Side-chain choices in a nanobody against a bacterial acetyltransferase

A surface that mixes charged and nonpolar groups poses a chemical problem: a binder must cover the oily patches without stripping water from charges it cannot pair. Such a site occurs on the target considered here, the [ribosomal protein bS18]-alanine N-acetyltransferase from Rhodospirillales. No binding measurements enter this account, and every structure and effect was predicted.

The target sequence was: MSDLPEVTFCGIEHVDLLAEMHSRSFAVSAWNAKDFLGLLIQKTNKGFIYCKNGHPVGFIIWQEVAGEAEILTFCVDPGSRGQGYSKKIISLLFEHLNQASVYKMFLEVSEDNMIALSLYRTMGFEEVARRSKYYHRPDGLSVDAVIMSVDI

The starting binder, a 125-residue nanobody, was: QVQLQESGGGLVQAGGSLRLSCTTSGFTGSGFTLSWFRQAPGEEREFVGAINRSDGSTTYADSVKGRFTISRDNAKNTFYLQMNSLKTEDTAVYYCAARESMGWLHDRAKFYNYWGQGTQVTVSS

Here is the predicted structure of the unmutated complex.
């Protein structure tokens, strides 16, 4: 019986679950439970797990400092994609940040991640910077990291 | 618990080189970002560059691109700032700062939770 509330704020008791969920989305780039522990013991770092019918669907972790925020990691479980959960999770984060008087949020995404770029643009994010040739792909090509921001 | 210690600062002539070190300890996870900032008297802290500990990815401020290089030795928990072609405007206290984050090389000091004590670099004309 691991029925979680629809919006379950992350605590240190969730680090194994977060690592398991992250591994399904990021494979070799996935973070382990100790990495999530290191993130969640910081007062500035927050996260929630989005659940349907008591089961985790996706999660987001962000940092809040002095009216600004940064998405640290964000994923929806592969079996749950295509159902609007990414937009829902980001909308819930916007509501939280607005109530916390955060006025601006940042994220980083690879330039070739078309689905994420489209999602973030739809949610109002704009490109504000790039890191040239940051991501290296198996075919030997390198791609830029795109830094985006949105006003809250 | 997390500790950062800079070393390697000193006096150097313009056009010269200097290598700074930042030794780290006490991190819970292996995923963190280390940055170098600098502060001249009467100025705000200025971003110099950053490195992701896990994958070695770096970024640099425009004012130092091509002259400064950040590297790591994960076995020694040490990060380096190699400063070449130094100019008098590079004179500052240099700080290493760290943030437990898994890929964001943030260029703003307020997002960094851990700071070293600083080391003075003086570039003479």
């Amino acid at each position: 019986m691991s029925d979680l509330p629809e919006v379950t704020f992350c605590g240190i008791e969730h680090v194994d679950l977060l690592a398991e969920m992250h591994s399904r989305s990021f494979a070799v780039s996935a973070w382990n439970a100790k990495d999530f522990l290191g993130l969640l013991i910081q007062k500035t770092n927050k996260g929630f797990i989005y659940c349907k019918n008591g089961h985790p669907v996706g999660f987001i972790i962000w940092q809040e400092v002095a009216g600004e925020a940064e998405i640290l990691t964000f994923c929806v479980d592969p079996g749950s994609r295509g159902q609007g959960y990414s937009k829902k999770i980001i909308s819930l984060l916007f509501e939280h940040l607005n109530q916390a008087s955060v006025y601006k949020m940042f994220l980083e995404v690879s330039e070739d991640n078309m689905i994420a770029l489209s999602l973030y643009r739809t949610m109002g994010f704009e490109e504000v910077a790039r890191r040239s040739k940051y991501y290296h792909r198996p075919d030997g090509l390198s791609v830029d990291a795109v830094i985006m921001s949105v006003d809250i | 618990q997390v500790q950062l210690q800079e070393s390697g600062g000193g006096l150097v002539q313009a056009g010269g080189s200097l290598r700074l070190s930042c030794t780290t300890s006490g991190f819970t996870g292996s995923g963190f970002t280390l940055s170098w900032f600098r502060q001249a008297p009467g100025e705000e802290r200025e971003f110099v560059g950053a490195i992701n500990r896990s994958d070695g990815s770096t970024t640099y401020a425009d004012s130092v691109k091509g002259r400064f290089t950040i590297s790591r030795d994960n076995a020694k928990n040490t990060f380096y700032l190699q400063m070449n072609s130094l100019k008098t405007e590079d004179t500052a206290v240099y700080y290493c700062a760290a943030r437990e984050s898994m890929g964001w090389l943030h260029d703003r000091a307020k997002f960094y939770n851990y700071w070293g004590q600083g080391t003075q670099v003086t570039v003479s004309s």

Residues are numbered sequentially along each chain, not by an antibody scheme. In the starting model, the binder's CDR1 loop lay against a target helix bearing Asp35, Leu37 and Gly38, while CDR2 rested near target Arg131. CDR3 reached from that helix across the strands carrying target Gln63, Val65, Glu68, Glu70 and Phe106. Each step was made on, and compared with, the best design up to that point, called the parent.

The first step examined L105D in CDR3, and predicted binding was diminished by it. Binder Leu105 had only grazed target Glu108, and the variant gave no reliable pose from which to read new contacts. Repulsion between the added carboxylate and the acidic strands was one possible cause. The edit was dropped.

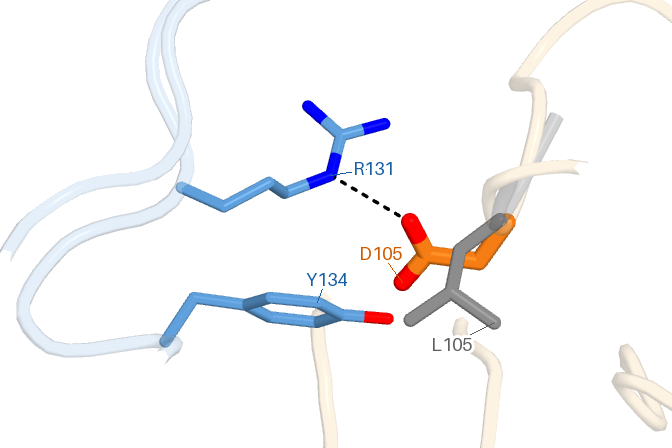
L105D is shown with target Arg131 and Tyr134, with the old side chain in gray, the new one in orange and target residues in blue. Only one of the repeated predictions is pictured each time, with dashes for its possible hydrogen bonds; the discussion ignores those that don't recur across predictions.

S101N, also in CDR3, appeared inconsequential for predicted binding. The serine had lightly touched target Leu39 and Leu72, whereas asparagine packed against them, and binder Trp104 gained hydrogen bonds to target Glu108 and Arg131. The cost of withdrawing an amide from water to sit beside leucines may have offset these gains. The parent was retained.

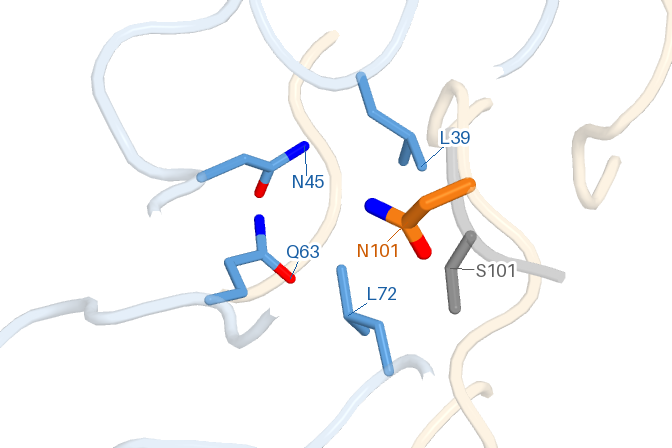
S101N is shown with target Leu39, Asn45, Gln63 and Leu72.

When E100V was assessed, the binder was predicted to outperform the parent by a wide margin. In CDR3, Glu100 had lain against target Gly38, which has no side chain to complement a charge. Valine kept that contact and also packed against target Leu39 and Gln42, while binder Lys110 gained a hydrogen bond to the backbone of target Ala66. The edit probably removed the cost of burying an unpaired carboxylate and supplied a nonpolar surface suited to the helix. This variant became the parent.

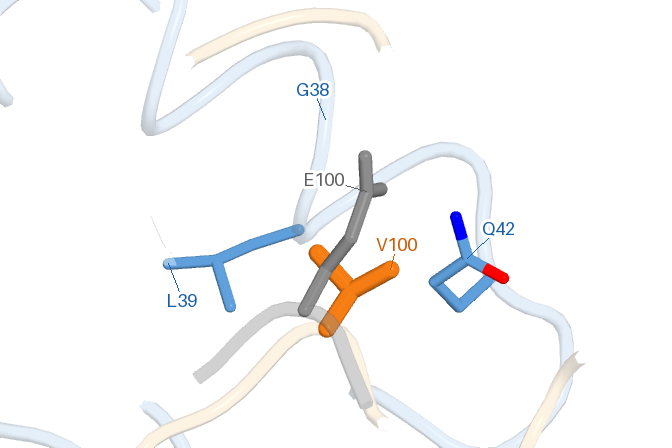
E100V is shown with target Gly38, Leu39 and Gln42.

Predicted affinity for the N52I variant stayed about the same. At this CDR2 position, asparagine and isoleucine alike only brushed target Tyr134, so the added hydrophobic surface apparently had little to cover. The edit was not carried forward.

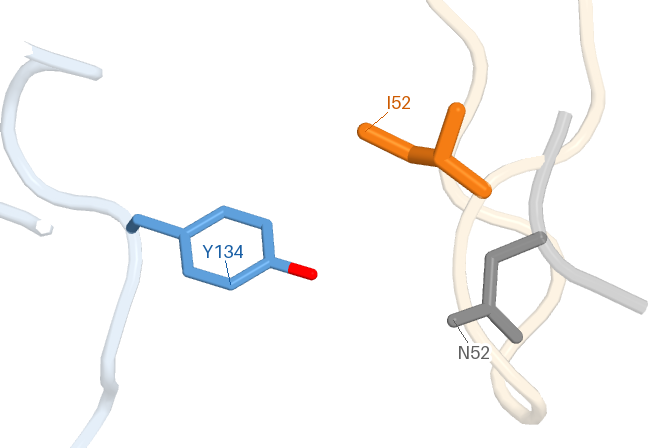
N52I is shown beside target Tyr134.

Binding was next modelled for H106D, which hurt it. In CDR3, His106 had made no persistent contact, whereas aspartate formed a salt bridge with target Arg131. The backbone of binder Trp104 also gained a hydrogen bond to that arginine, but binder Val100 lost its packing against target Leu39. A surface ion pair often yields little net energy, and this one may not have repaid the lost nonpolar contact. Histidine was kept.

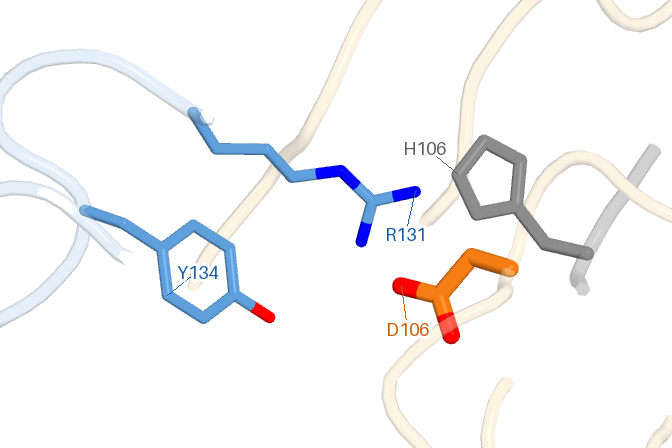
H106D is shown with target Arg131 and Tyr134.

Computed binding after the paired edits G29I and L105Y was worse than that of the parent. In CDR1, Gly29 had skimmed target Lys34 and Asp35, and isoleucine packed against target Trp31 and Asp35. In this parent, binder Leu105 lay against target Glu70 and Phe106, with a backbone hydrogen bond to Glu70. Tyrosine kept the packing but lost that bond, instead touching and hydrogen bonding to target Glu68.

The pose also shifted, and binder Thr28 left target Lys34, Leu37 and Gly38 for Asn32 and Asp35. Either larger side chain could have displaced the binder, so the loss could not be assigned to one edit. Neither was kept.

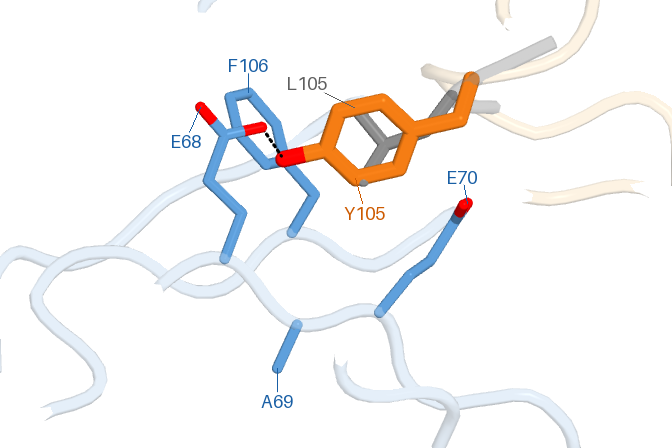
L105Y is shown with target Glu68, Ala69, Glu70 and Phe106.

The next step examined G31L in CDR1, and predicted binding was enhanced by it. Glycine had scarcely reached target Asp35, but leucine packed against that residue and against target Trp31 and Leu39. Hydrogen bonds also appeared from binder Ser30 to target Asp35 and from binder His106 to target Arg131. The likely benefit was that a side chain now filled space left empty beside the helix. This variant, carrying E100V and G31L, became the parent.

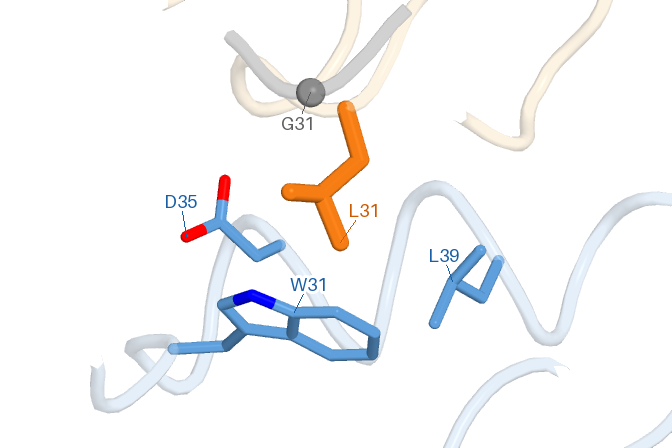
G31L is shown with target Trp31, Asp35 and Leu39.

T28A appeared to matter little for modelled binding. In CDR1, Thr28 had rested on target Leu37 and Gly38, while the smaller alanine made only glancing contact with target Lys34 and Gly38. The threonine's packing therefore seemed to contribute little, although it was plain to see in the model. The parent was unchanged.

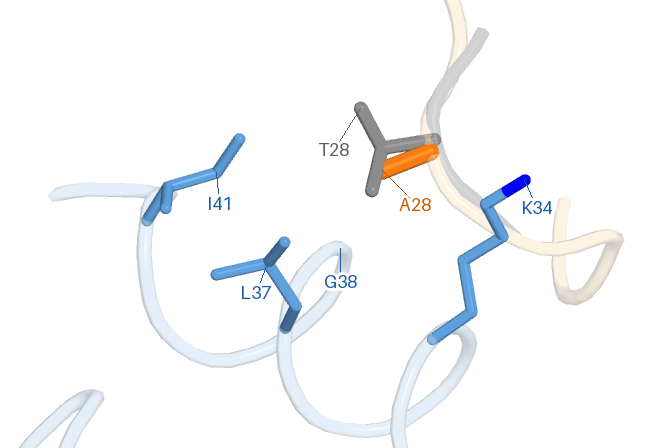
T28A is shown with target Lys34, Leu37, Gly38 and Ile41.

On assessment of N52D, the binder was predicted to perform much like the parent. Aspartate, like the asparagine it replaced, was only just in contact with target Tyr134. The new charge presumably remained in water, where it would neither cost nor earn much. The edit was set aside.

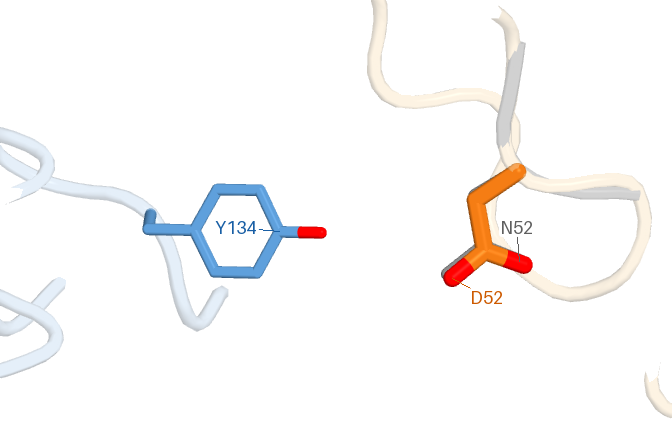
N52D is shown beside target Tyr134.

Predicted affinity for the L105K variant went down. Lysine still lay against target Phe106, but lost the leucine's packing and backbone hydrogen bond with target Glu70. Binder Trp104 moved from target Ala129 and Arg131 to Phe106, and binder Lys110 lost its bond to the backbone of target Ala66. Despite the nearby glutamates, the new lysine formed no salt bridge. Since charges of both signs had fared poorly here, the position seemed to favor a nonpolar side chain, and leucine stayed.

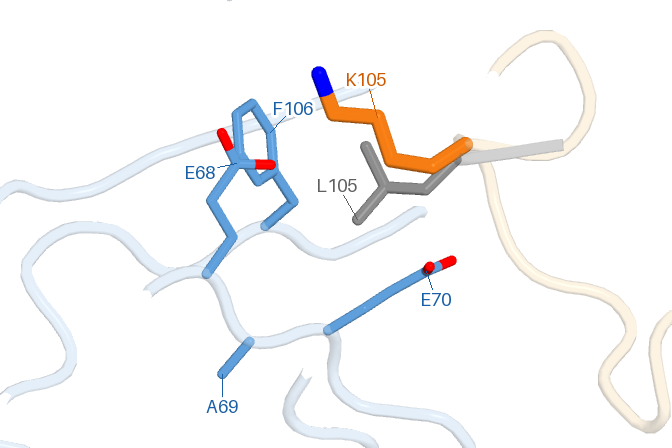
L105K is shown with target Glu68, Ala69, Glu70 and Phe106.

Binding was computed for R99L in CDR3, and the edit hurt it. Binder Arg99 had formed a hydrogen bond with target Gln63 and a salt bridge with target Glu70. Leucine, shorter and uncharged, could form neither and merely grazed Gln63. Here the original charge had partners on the target, which probably explains why a nonpolar replacement was costly. Arginine was retained.

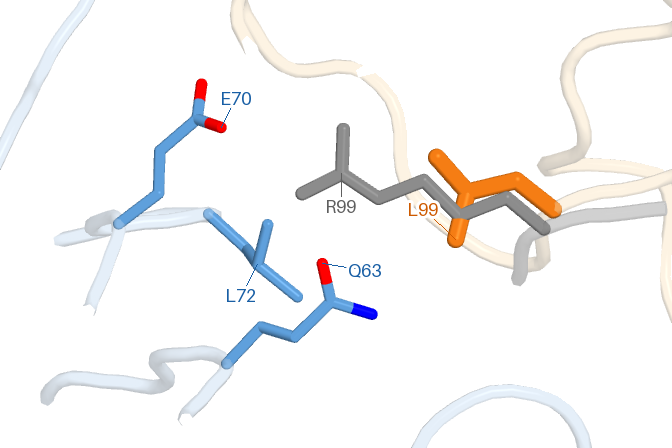
R99L is shown with target Gln63, Glu70 and Leu72.

Predicted binding after F111W was far worse than that of the parent. In CDR3, Phe111 had packed against target Gln63, Val65 and Glu68, with a backbone hydrogen bond to Gln63. The variant could not be placed on the target with confidence, so its contacts were unknown. The larger indole ring may not have fitted the space that held the phenyl ring. The edit was discarded.

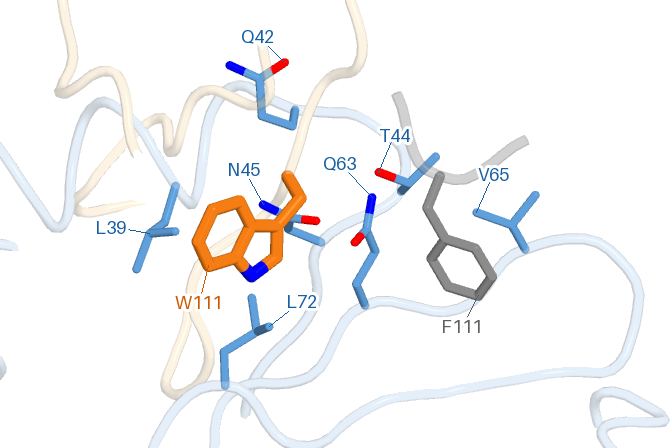
F111W is laid onto the parent's pose and shown with target residues including Gln42, Asn45, Gln63 and Val65.

Another step examined L31K, and predicted binding was essentially unaffected by it. Lysine preserved the leucine's packing against target Trp31 and Asp35, though not against Leu39. Its methylene chain could plausibly stand in for much of the leucine, suggesting that occupying this space mattered more than being strictly nonpolar. Leucine remained in the parent.

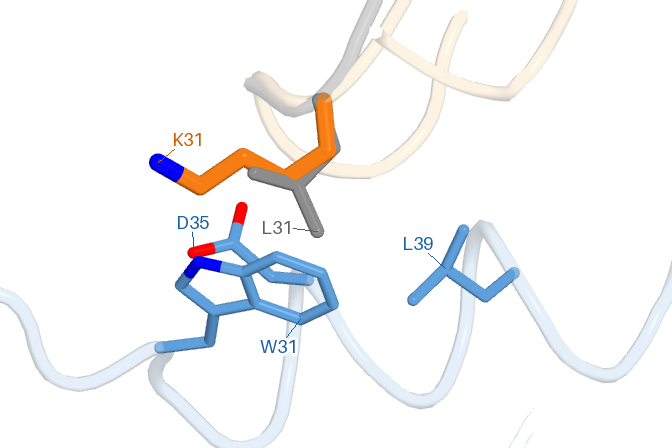
L31K is shown with target Trp31, Asp35 and Leu39.

N52I and W104A, made together, appeared beneficial to predicted binding. Binder Ile52 now packed against target Tyr134, which the asparagine had hardly touched. In CDR3, Trp104 had lain against target Ala129, Arg131 and Ile147, with a backbone hydrogen bond to target Glu70. Alanine kept that bond, added one from its backbone to target Arg131, and packed against target Glu108 and Ile147. Binder Lys110 lost its packing against target Ala66.

Removing the bulky ring may have let the loop settle closer to the strands. N52I alone had been neutral in an earlier parent, but W104A was never tested alone, so the gain could have come from the alanine or from the combination. Both edits passed into the new parent.

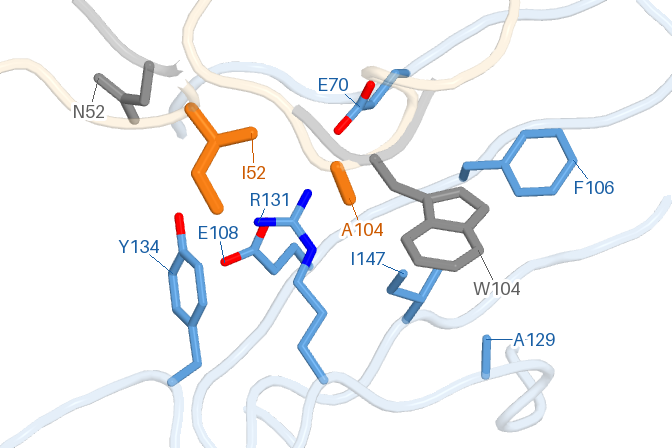
W104A and N52I are shown with target residues including Glu70, Glu108, Arg131, Tyr134 and Ile147.

When R99Y was assessed, the binder was predicted to fall far below the parent. The edit removed the arginine that engaged target Gln63 and Glu70, and no dependable pose emerged for the variant. Tyrosine can donate a hydrogen bond but, like leucine, carries no positive charge, so both results were consistent with a need for the salt bridge. The parent stood.

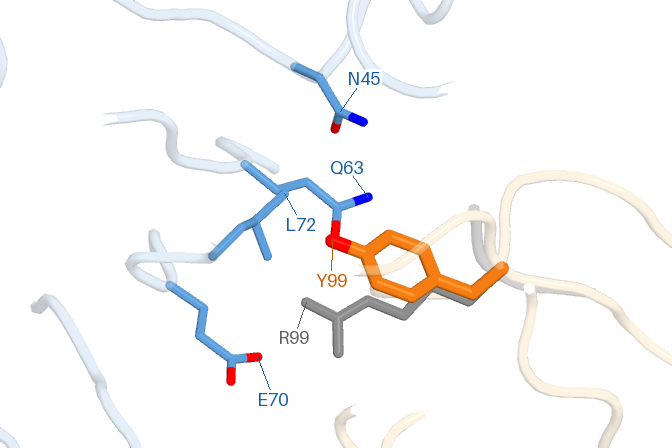
R99Y is laid onto the parent's pose and shown with target Asn45, Gln63, Glu70 and Leu72.

Binding was modelled for F111L, which weakened it. Leucine preserved the backbone hydrogen bond to target Gln63 and the packing against Gln63 and Val65, but lost the phenylalanine's contacts with target Glu68 and Ala69. With a larger and a smaller replacement both disfavored, the site seemed closely matched to a phenyl ring. Phenylalanine was kept.

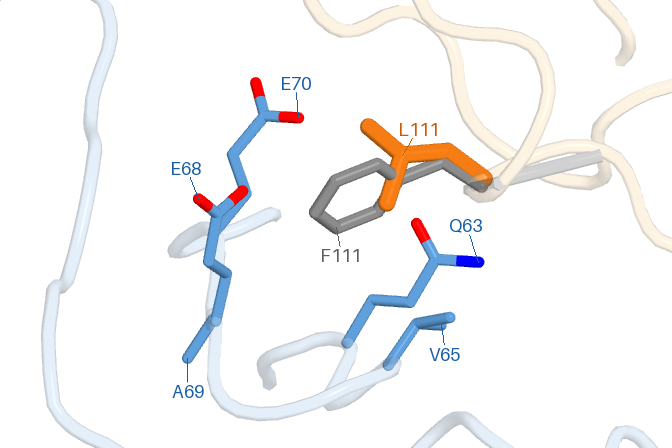
F111L is shown with target Gln63, Val65, Glu68, Ala69 and Glu70.

The best design overall carried G31L, N52I, E100V and W104A. It was predicted to bind far better than the starting nanobody, and its interface was modelled with confidence.

Its sequence was: QVQLQESGGGLVQAGGSLRLSCTTSGFTGSLFTLSWFRQAPGEEREFVGAIIRSDGSTTYADSVKGRFTISRDNAKNTFYLQMNSLKTEDTAVYYCAARVSMGALHDRAKFYNYWGQGTQVTVSS

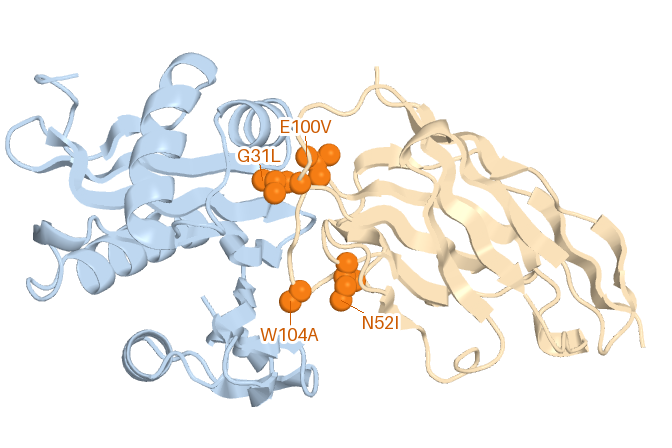
The whole final complex is shown with the target in pale blue, the binder in pale orange and the side chains that differ from the start as orange spheres.

For this target, the predictions favored an interface carried chiefly by CDR3. They preferred arginine at binder position 99 to engage target Gln63 and Glu70, and phenylalanine at 111 to fit around target Val65. They also favored a compact nonpolar residue, valine, at binder position 100 against target Leu39 and Gln42, and leucine at 105 against target Glu70 and Phe106. Alanine at binder position 104 was favored in company with isoleucine at 52, and position 31 benefited from a side chain long enough to reach target Trp31, whether leucine or lysine. Binder positions 28 and 101 tolerated the replacements tried.

The predictions argued against the acidic residues tried at binder positions 100, 105 and 106, against lysine at 105, against enlarging 29 and 105 together, and against replacing Arg99 or Phe111. Added contacts alone were no assurance of improvement. The favored designs covered the target's nonpolar patches with side chains of suitable size while preserving the salt bridges and backbone hydrogen bonds along its acidic strands.